# Mutating an antibody against a DUF2249 protein

The target is a DUF2249 domain-containing protein from the Terrabacteria group of bacteria, or possibly one domain of it.

Target sequence: MSENTQTANSSQTASAPVETLDVRTIVPMNRHTLIFQTFDALSNGAAFELVNDHDPKPLYYQFAAEMPGAFTWDYIERGPAVWRVRIGKPTKATLETESGKVG

The binder is an antibody Fv, with a heavy and a light chain.

Starting design: VH: EVQLVQSGAEVKKPGESLNISCKASGYNFSSSVMAWVRQLPGKGLEWMGIIYVSAGVARYSPSFQGQVTISADKSISTAYLQWRSLKASDSAVYYCARANGLDWSLDLWGRGTLVTVSS VL: QSVLTQPPSVSGAPGQRVTISCAGSSSKIEEGIYFYWYQQLPGTAPKLLIYGNSNRPSGVPDRFSGSKSGTSASLAITGLQAEDEADYYCQSLDFSVEPRIVFGTGTKVTVL

Modelled complex:
């Protein structure tokens, strides 16, 4: 079984636990480096959950500018105190089967 | 140590070109975001734009779109602010500042470059 | 374009409390977006004073405090000292079109 069916459904499935990166206790200067290191280490189709004390919308725009089409971004919790975003790498299946985007 | 070192003061005439620089040290410049901020004499701070250094992608405030070019050279950890044709109204102090990628707070500032444009 | 309005000046005697308001347009400031404050001493570059509405970077005295209420922010300085005489700017973000950094109009604090 070489297909990644579980990975293709990762944004909405309750499969294996997704790694959590809570940056609220990390000095702001170090957060960005750690986030990108965590992202770079992901396998295709894998994700982590970023936990932050504010809406990380600027980070979204950096991902969009630097890696268009090469990341996924799903809000899990939208504040007001806790902001949780699932950030991942797409799979070939995810890219090919997302009919709404490819259209 | 973590710092931004800006190029020295400039005295120019209207119509001349200018390239001012901001050299970063002590942190990973290549993956960072850099902002440029103008301060007219006796006035407040104005955001001009940012650059996502890794991709070399700049985004501009509407007021500065088409007026300046923001760029970076990762090999020497340097960001640039460039004019093709200066105006007297460009006389100001120009700051570079590192933007935090999560919130765009400006947590590290250069000392500023004074640009004087006069005939 | 979005504007964050601050009083042009405030003043206080040494030891007193001063407060600087930062008022944004409600239609332009999204819930969950934070406010930041900068101190600019005379003849120097700005310095980050408050981040995330109310947090102080290392080295900023606890007499500086920030808060947010709706689309507005406030900086308080208690125990006012001569070295607090500076210009103060709030900052936030505007996502109404493209993401933009928005500075407040600035407030000069005078120590009497």
């Amino acid at each position: 079984m070489s297909e990644n069916t579980q990975t293709a459904n990762s944004s909405q499935t309750a499969s294996a636990p997704v790694e959590t990166l809570d940056v609220r206790t990390i000095v702001p200067m170090n957060r960005h480096t750690l986030i990108f290191q965590t992202f770079d280490a992901l396998s295709n189709g894998a994700a982590f959950e970023l936990v932050n004390d504010h809406d990380p919308k600027p980070l979204y725009y950096q991902f969009a500018a630097e890696m268009p089409g090469a990341f996924t971004w799903d809000y899990i919790e939208r504040g007001p105190a806790v902001w949780r975003v699932r950030i991942g790498k797409p799979t070939k299946a995810t890219l090919e089967t997302e009919s709404g985007k490819v259209g | 140590e973590v710092q931004l070192v800006q190029s020295g003061a400039e005295v120019k005439k209207p119509g001349e070109s200018l390239n001012i620089s901001c050299k970063a040290s002590g942190y990973n410049f290549s993956s960072s975001v850099m902002a440029w901020v103008r301060q007219l004499p006796g006035k407040g701070l104005e955001w001009m734009g940012i650059i996502y250094v890794s991709a070399g992608v700049a985004r501009y405030s509407p007021s500065f779109q088409g007026q300046v070019t923001i760029s970076a050279d990762k090999s020497i950890s340097t960001a640039y602010l460039q004019w093709r044709s200066l105006k007297a109204s460009d006389s100001a102090v120009y700051y570079c500042a590192r933007a935090n990628g999560l919130d765009w707070s400006l947590d590290l500032w250069g000392r500023g470059t004074l640009v004087t444009v006069s005939s | 374009q979005s504007v964050l309005t601050q009083p042009p000046s405030v003043s206080g005697a040494p030891g007193q409390r001063v407060t600087i308001s930062c008022a944004g347009s409600s239609s332009k400031i999204e819930e969950g977006i934070y406010f930041y404050w900068y101190q600019q001493l005379p003849g120097t570059a700005p310095k980050l004073l408050i981040y995330g509405n109310s947090n102080r970077p290392s080295g900023v005295p606890d007499r500086f405090s920030g808060s947010k209420s709706g689309t507005s922010a406030s900086l308080a300085i208690t125990g006012l000292q001569a070295e607090d005489e500076a210009d103060y700017y709030c900052q936030s973000l505007d996502f109404s079109v493209e993401p933009r950094i928005v500075f407040g109009t600035g407030t000069k604090v005078t120590v009497l």

The site centers on a target loop, Asp53 to Pro56, and the helix that follows, which presents Lys57, Pro58, Leu59, Tyr61, Gln62, Ala65 and Glu66. Beside these lie Pro80, Trp83 and a helical stretch from Pro28 to Ile35.

Numbering is sequential along each chain and follows no antibody scheme. Binder residues are marked heavy or light, and unmarked residues belong to the target. Each design is built on the incumbent, the best design so far, and compared with it. All structures and outcomes here are computed predictions, plausible but never checked by measurement.

## Design 1: heavy Val33→Thr / light Phe95→Ile

Problem: Heavy Val33 in CDR-H1 grazes Gln62, while light Phe95 in CDR-L3 lies against Lys57, Pro58 and Tyr61. What happens with threonine and isoleucine in their places?

Solution: The design ranks worse. Heavy Thr33 still only grazes Gln62. Light Ile95 leaves Pro58 and Tyr61, reaches Asp55 and forms a backbone hydrogen bond with Lys57. Light Val97 and Glu98 pick up Tyr61, but light Glu30 loses its salt bridge to Lys57 and light Gly32 its backbone bond to Asp55. That weakened hold on the loop may be the cost, though neither mutation can be singled out.

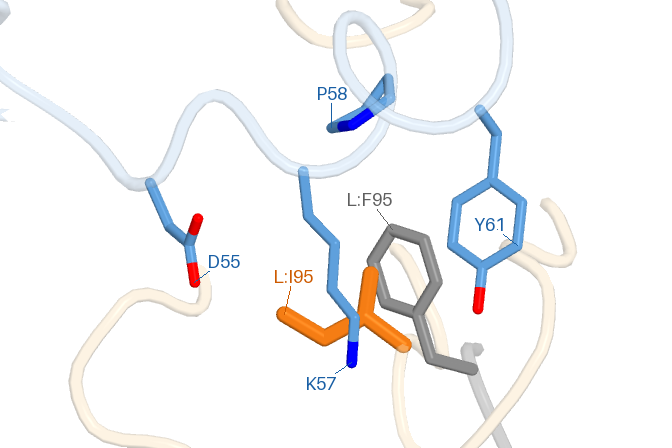
Light Phe95→Ile, with the old side chain in gray, the new one in orange, and target Asp55, Lys57, Pro58 and Tyr61 in blue. Dashes in these pictures mark polar contacts in a single prediction; the text goes by what most predictions agree on, which may be fewer bonds.

## Design 2: heavy Leu102→Phe / light Gly32→Ile

Problem: Heavy Leu102 in CDR-H3 rests against Arg31 and Ile35, and its backbone bonds to His54. Light Gly32 in CDR-L1 pairs backbone to backbone with Asp55. How do larger residues fare?

Solution: They score below the incumbent. Heavy Phe102 adds Asn52 and Leu59 but gives up the His54 bond, and light Ile32 finds no lasting contact. The light Glu30 salt bridge also goes. Added bulk at either position may disturb the close backbone approach to the loop.

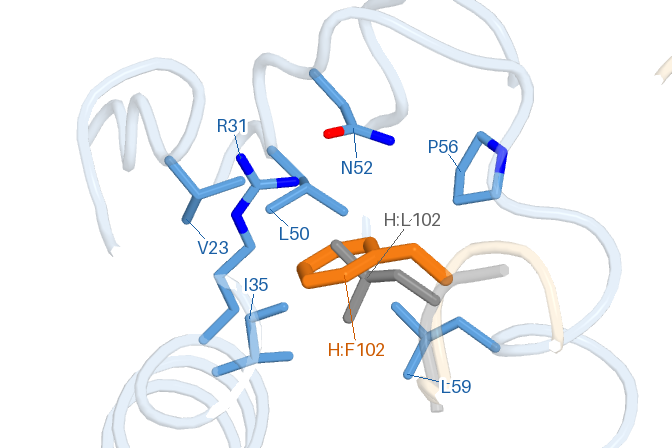
Heavy Leu102→Phe among target residues including Arg31, Ile35, Asn52 and Leu59.

## Design 3: light Tyr34→Arg

Problem: Light Tyr34 in CDR-L1 touches Asp53 and His54 and hydrogen-bonds to the Asp53 backbone. What does a positive charge do here?

Solution: Predicted affinity is essentially unchanged, and the incumbent stays. Light Arg34 keeps the backbone bond and His54 contact and adds a salt bridge to Asp53. The cost of desolvating and ordering a long, charged side chain may cancel that gain.

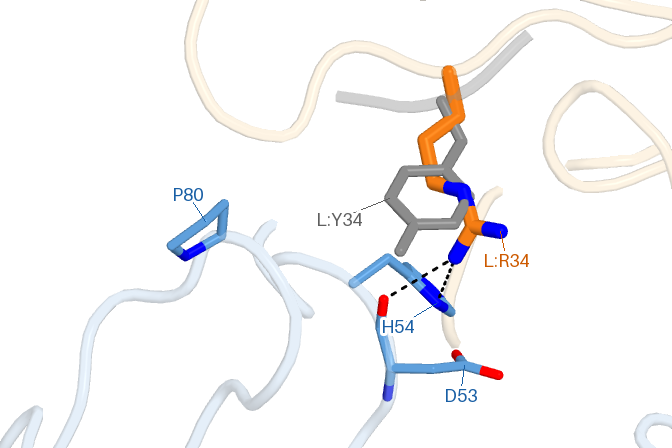
Light Tyr34→Arg beside target Asp53, His54 and Pro80.

## Design 4: heavy Ala55→Val / light Leu93→His

Problem: Heavy Ala55 in CDR-H2 sits against Glu66, and light Leu93 in CDR-L3 against Pro58. How do valine and histidine compare?

Solution: The pair comes out behind in the prediction. Heavy Val55 keeps Glu66, but light His93 only brushes Pro58. Hydrogen bonds appear from heavy Ser54 to Glu66 and light Tyr34 to Trp83, while heavy Asn100 loses its bond to the Pro28 backbone. Polar histidine may suit the proline ring less than leucine does, although valine could share the blame.

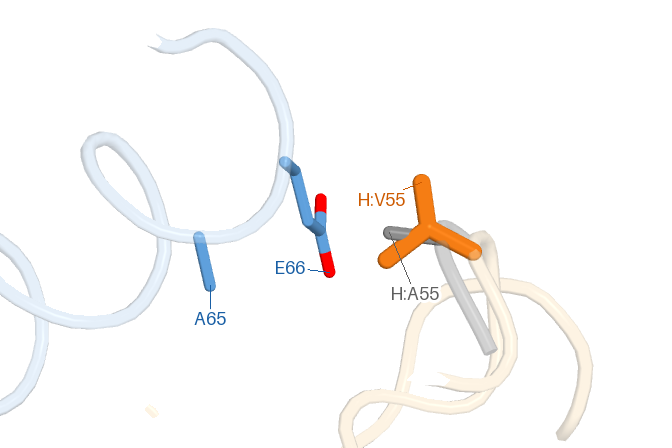
Heavy Ala55→Val beside target Ala65 and Glu66.

## Design 5: light Tyr34→Gln

Problem: Light Tyr34 still lies on Asp53 and His54, bonded to the Asp53 backbone. What follows from replacing its ring with a neutral amide?

Solution: Predicted affinity increases, and this design becomes the incumbent. Light Gln34 stays against His54 and now hydrogen-bonds to it instead of Asp53. The shorter, flexible side chain probably meets the histidine at a better geometry than tyrosine or arginine can.

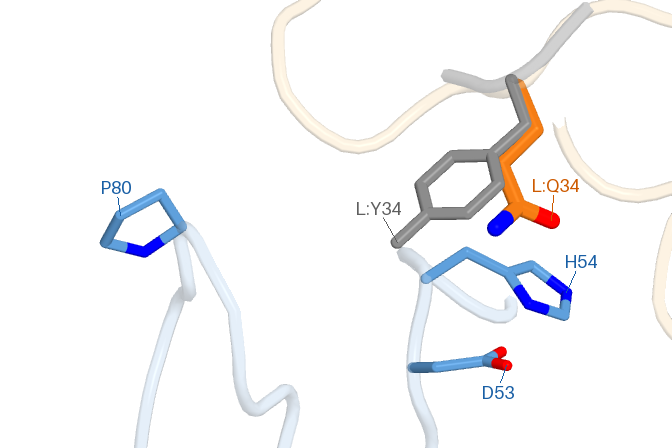
Light Tyr34→Gln near target Asp53, His54 and Pro80.

## Design 6: heavy Val33→Ile

Problem: Heavy Val33 makes only glancing contact with Gln62. Does one more methylene matter?

Solution: The design scores above the incumbent and replaces it, carrying light Gln34 along. Heavy Ile33 lightly touches both His32 and Gln62, while heavy Tyr52 loses Tyr61 and heavy Gly101 loses its backbone bond to Leu59. Better filling of a gap is possible, but the contacts do not explain the gain.

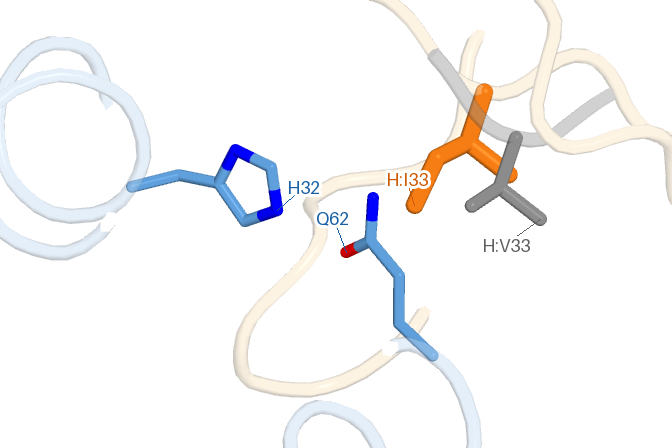
Heavy Val33→Ile with target His32 and Gln62.

## Design 7: light Glu31→Met

Problem: Light Glu31 in CDR-L1 skims Asp55, Pro80 and Trp83. What if it becomes an uncharged methionine?

Solution: By the model, this design is less likely to bind. Light Met31 holds no consistent contact, and heavy Trp104 leaves Tyr61. Heavy Ile33 settles onto Gln62, and heavy Tyr52 and Gly101 regain their lost contacts, without making up the difference. This edge position may be wet enough to prefer a polar side chain.

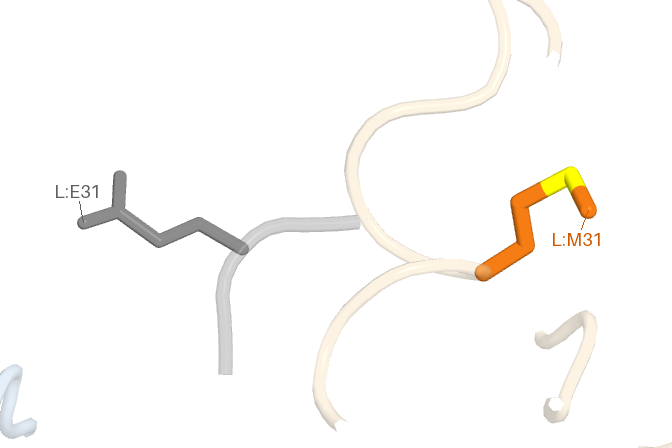
Light Glu31→Met, with the old binder laid onto the new pose and no target residue near enough to draw.

## Design 8: light Gln34→Tyr

Problem: Light Gln34 touches and hydrogen-bonds to His54. With heavy Ile33 present, how does the original tyrosine do?

Solution: Predicted affinity decreases. Light Tyr34 still touches His54, but its hydrogen bond returns to the Asp53 backbone. This mirrors design 5 and supports the inference that bonding to His54 is what matters here.

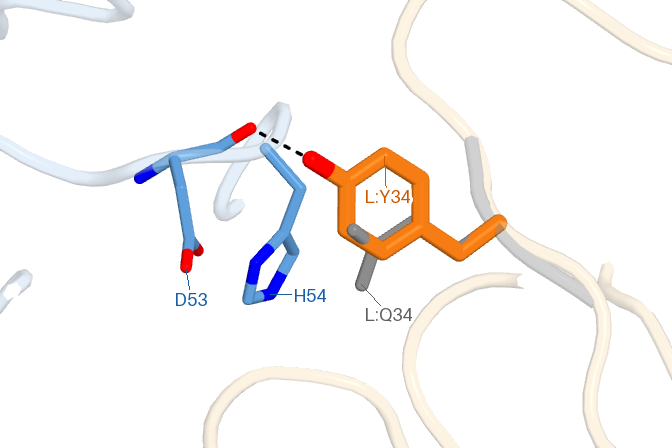
Light Gln34→Tyr next to target Asp53 and His54.

## Design 9: light Phe95→Tyr

Problem: Light Phe95 covers Lys57, Pro58 and Tyr61. What is the effect of adding a hydroxyl to its ring?

Solution: The design ranks far worse. Light Tyr95 keeps Lys57 and Pro58, but both it and heavy Trp104 lose Tyr61. Those shifts alone need not explain so large a drop. The hydroxyl gains no hydrogen bond to the target, so it may be crowded or buried without a partner.

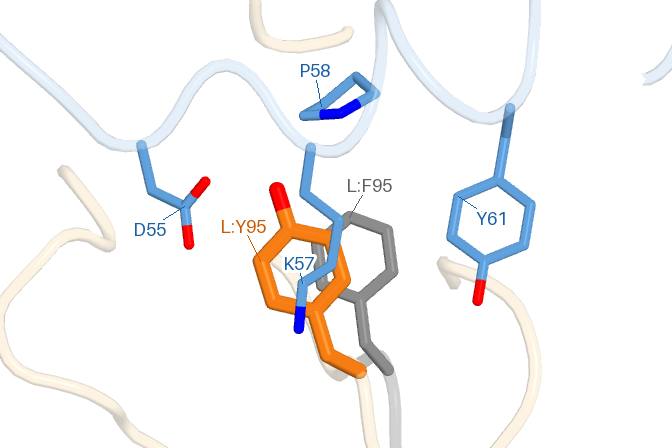
Light Phe95→Tyr with target Asp55, Lys57, Pro58 and Tyr61.

## Design 10: heavy Ser31→Tyr / heavy Trp104→Leu

Problem: Heavy Ser31 in CDR-H1 just reaches His32, and heavy Trp104 in CDR-H3 lies on Pro58 and Tyr61. What comes of enlarging the first and shrinking the second?

Solution: The result scores below the incumbent. Heavy Tyr31 spreads over Thr33, Phe36 and Gln37, hydrogen-bonds to Asp40, and makes backbone bonds with His32 and Gln62. Heavy Leu104 keeps only Pro58, which light Leu93 no longer touches. Thinner packing around Pro58 may outweigh the new patch, but the mutations are not tested separately.

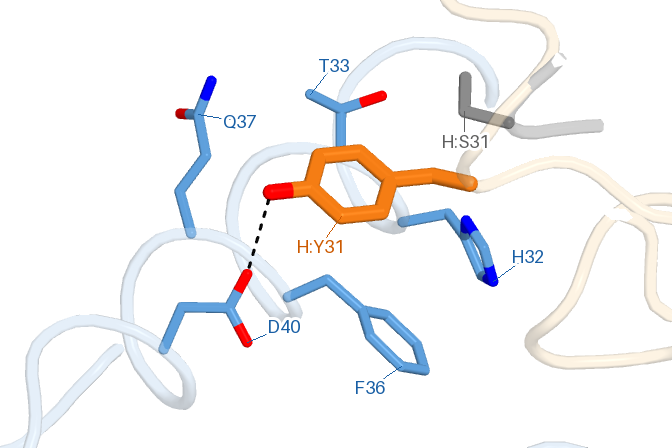
Heavy Ser31→Tyr with target His32, Thr33, Phe36, Gln37 and Asp40.

## Design 11: heavy Tyr52→Leu

Problem: Heavy Tyr52 in CDR-H2 lies along the helix at Gln62, Ala65 and Glu66. How does leucine serve there?

Solution: Predicted affinity decreases sharply. Heavy Leu52 only skims those residues and Tyr61, although light Gln34 gains a bond to the Asp53 backbone. A broad, flat ring probably covers this helix face in a way a branched chain cannot.

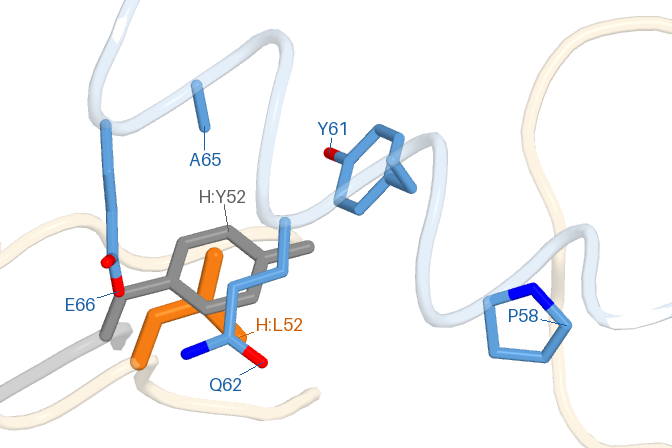
Heavy Tyr52→Leu beside target Pro58, Tyr61, Gln62, Ala65 and Glu66.

## Design 12: heavy Tyr52→Thr

Problem: The same heavy Tyr52, spanning Gln62, Ala65 and Glu66, now becomes a small polar residue. Where does this design land?

Solution: It comes out behind in the prediction, though by less than leucine. Heavy Thr52 keeps Ala65 and Glu66 but loses Gln62. Heavy Ile33 closes in on Gln62 and heavy Ser54 bonds to Glu66, which may partly make up for the missing ring.

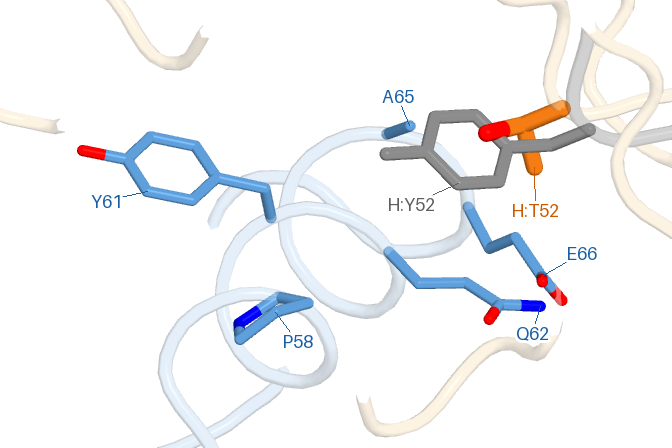
Heavy Tyr52→Thr beside target Pro58, Tyr61, Gln62, Ala65 and Glu66.

## Design 13: light Glu31→Asp

Problem: Light Glu31 is in loose touch with Asp55, Pro80 and Trp83. What does shortening it while keeping its charge do?

Solution: The two designs rank about level, so the incumbent remains. Light Asp31 still brushes Asp55 and Trp83 but misses Pro80. Taken with the methionine result, this suggests that polarity or charge matters more here than reach.

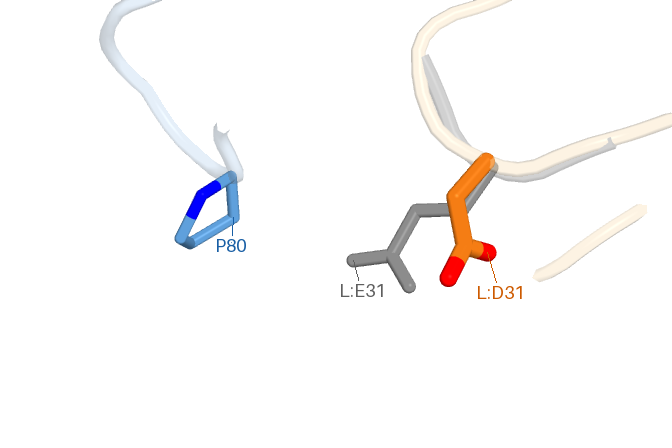
Light Glu31→Asp near target Pro80.

## Design 14: light Glu31→Asp / light Gln34→Tyr

Problem: Light Glu31 skims Asp55, Pro80 and Trp83, and light Gln34 bonds to His54. How do aspartate and tyrosine behave together?

Solution: The model finds this design far less likely to bind. Light Asp31 now grazes only Trp83, light Tyr34 trades the His54 bond for the Asp53 backbone, and heavy Trp104 leaves Tyr61. The drop exceeds that for tyrosine alone, so the shorter acid may be tolerated only while glutamine secures the loop.

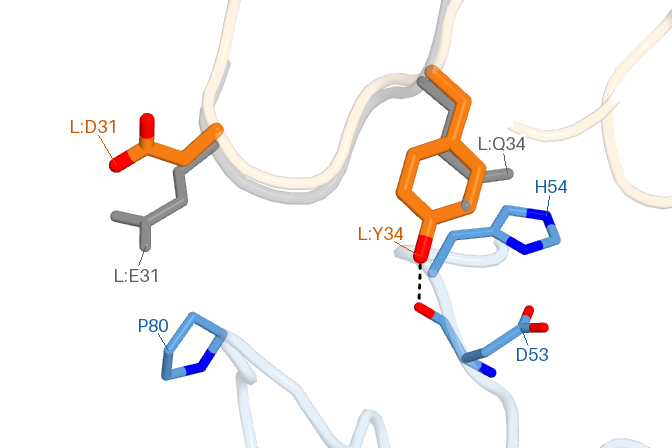
Light Gln34→Tyr / light Glu31→Asp with target Asp53, His54 and Pro80.

## Design 15: light Tyr51→Gln / light Phe95→Leu

Problem: Light Tyr51, in the framework, rests on Pro28, and light Phe95 on Lys57, Pro58 and Tyr61. What happens when both rings are replaced?

Solution: The design ranks better and becomes the incumbent. Light Gln51 reaches Met29 as well as Pro28. Light Leu95 leaves Tyr61, adds Asp55 and forms a backbone bond with Lys57. Heavy Gly101 regains Leu59 and heavy Tyr52 shifts from Glu66 to Tyr61, while heavy Leu102 loses its His54 bond and heavy Trp104 leaves Tyr61.

Unlike the isoleucine in design 1, leucine keeps Pro58, and the light Gly32 bond to Asp55 survives. That fit may help, but the gain cannot be assigned to either mutation alone.

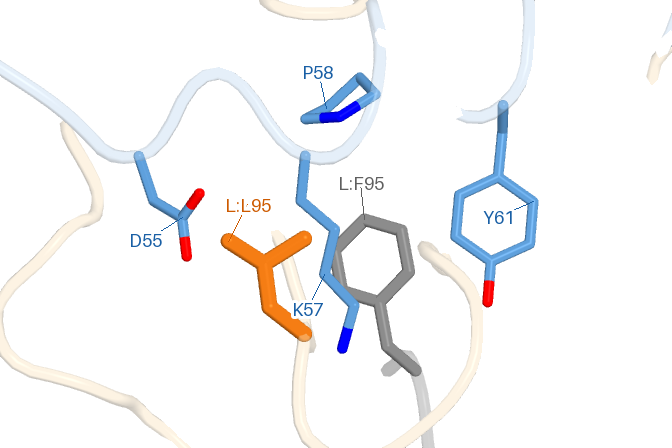
Light Phe95→Leu with target Asp55, Lys57, Pro58 and Tyr61.

## What this target wants

Design 15 is the best overall. It carries heavy Val33→Ile / light Tyr34→Gln / light Tyr51→Gln / light Phe95→Leu, ranks far better than the start, and has a confidently predicted interface.

Final design: VH: EVQLVQSGAEVKKPGESLNISCKASGYNFSSSIMAWVRQLPGKGLEWMGIIYVSAGVARYSPSFQGQVTISADKSISTAYLQWRSLKASDSAVYYCARANGLDWSLDLWGRGTLVTVSS VL: QSVLTQPPSVSGAPGQRVTISCAGSSSKIEEGIQFYWYQQLPGTAPKLLIQGNSNRPSGVPDRFSGSKSGTSASLAITGLQAEDEADYYCQSLDLSVEPRIVFGTGTKVTVL

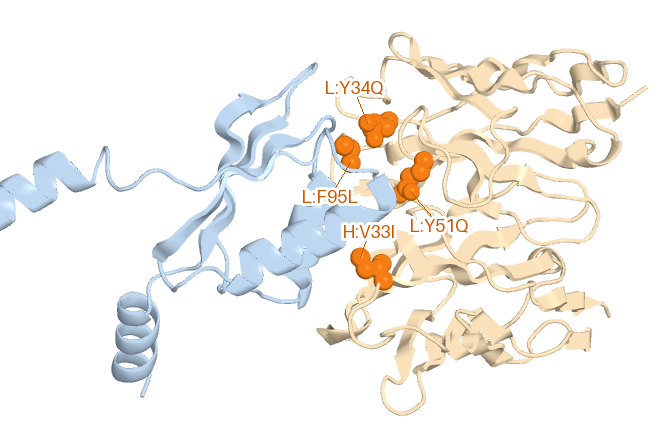
The whole final complex, with the target in pale blue, the binder in pale orange and the side chains that differ from the start as orange spheres.

At the target loop, the predictions favor glutamine at light 34, which in the final model hydrogen-bonds to both His54 and Asp53. They also favor keeping an acid at light 31 and, on evidence from a paired change, light Gly32 against the Asp55 backbone. Heavy Leu102 fits between this loop and Arg31, His32 and Ile35, while heavy Gly101 bonds to the Leu59 backbone.

Along the helix, they favor the aromatic heavy Tyr52 over Tyr61, Gln62 and Ala65, with heavy Ile33 beside Gln62. Pro58 appears to want nonpolar cover, supplied by heavy Trp104 and light Leu95 and Pro99. Light Leu95 is supported only together with light Gln51, which meets Pro28 and Met29.

The predictions most clearly disfavor tyrosine at light 95, leucine at heavy 52, and aspartate at light 31 combined with tyrosine at light 34. Threonine at heavy 52 and methionine at light 31 also cost predicted affinity. Neither an added salt bridge nor a wider footprint is enough by itself: the model appears to prefer a close fit around His54, Pro58 and Gln62.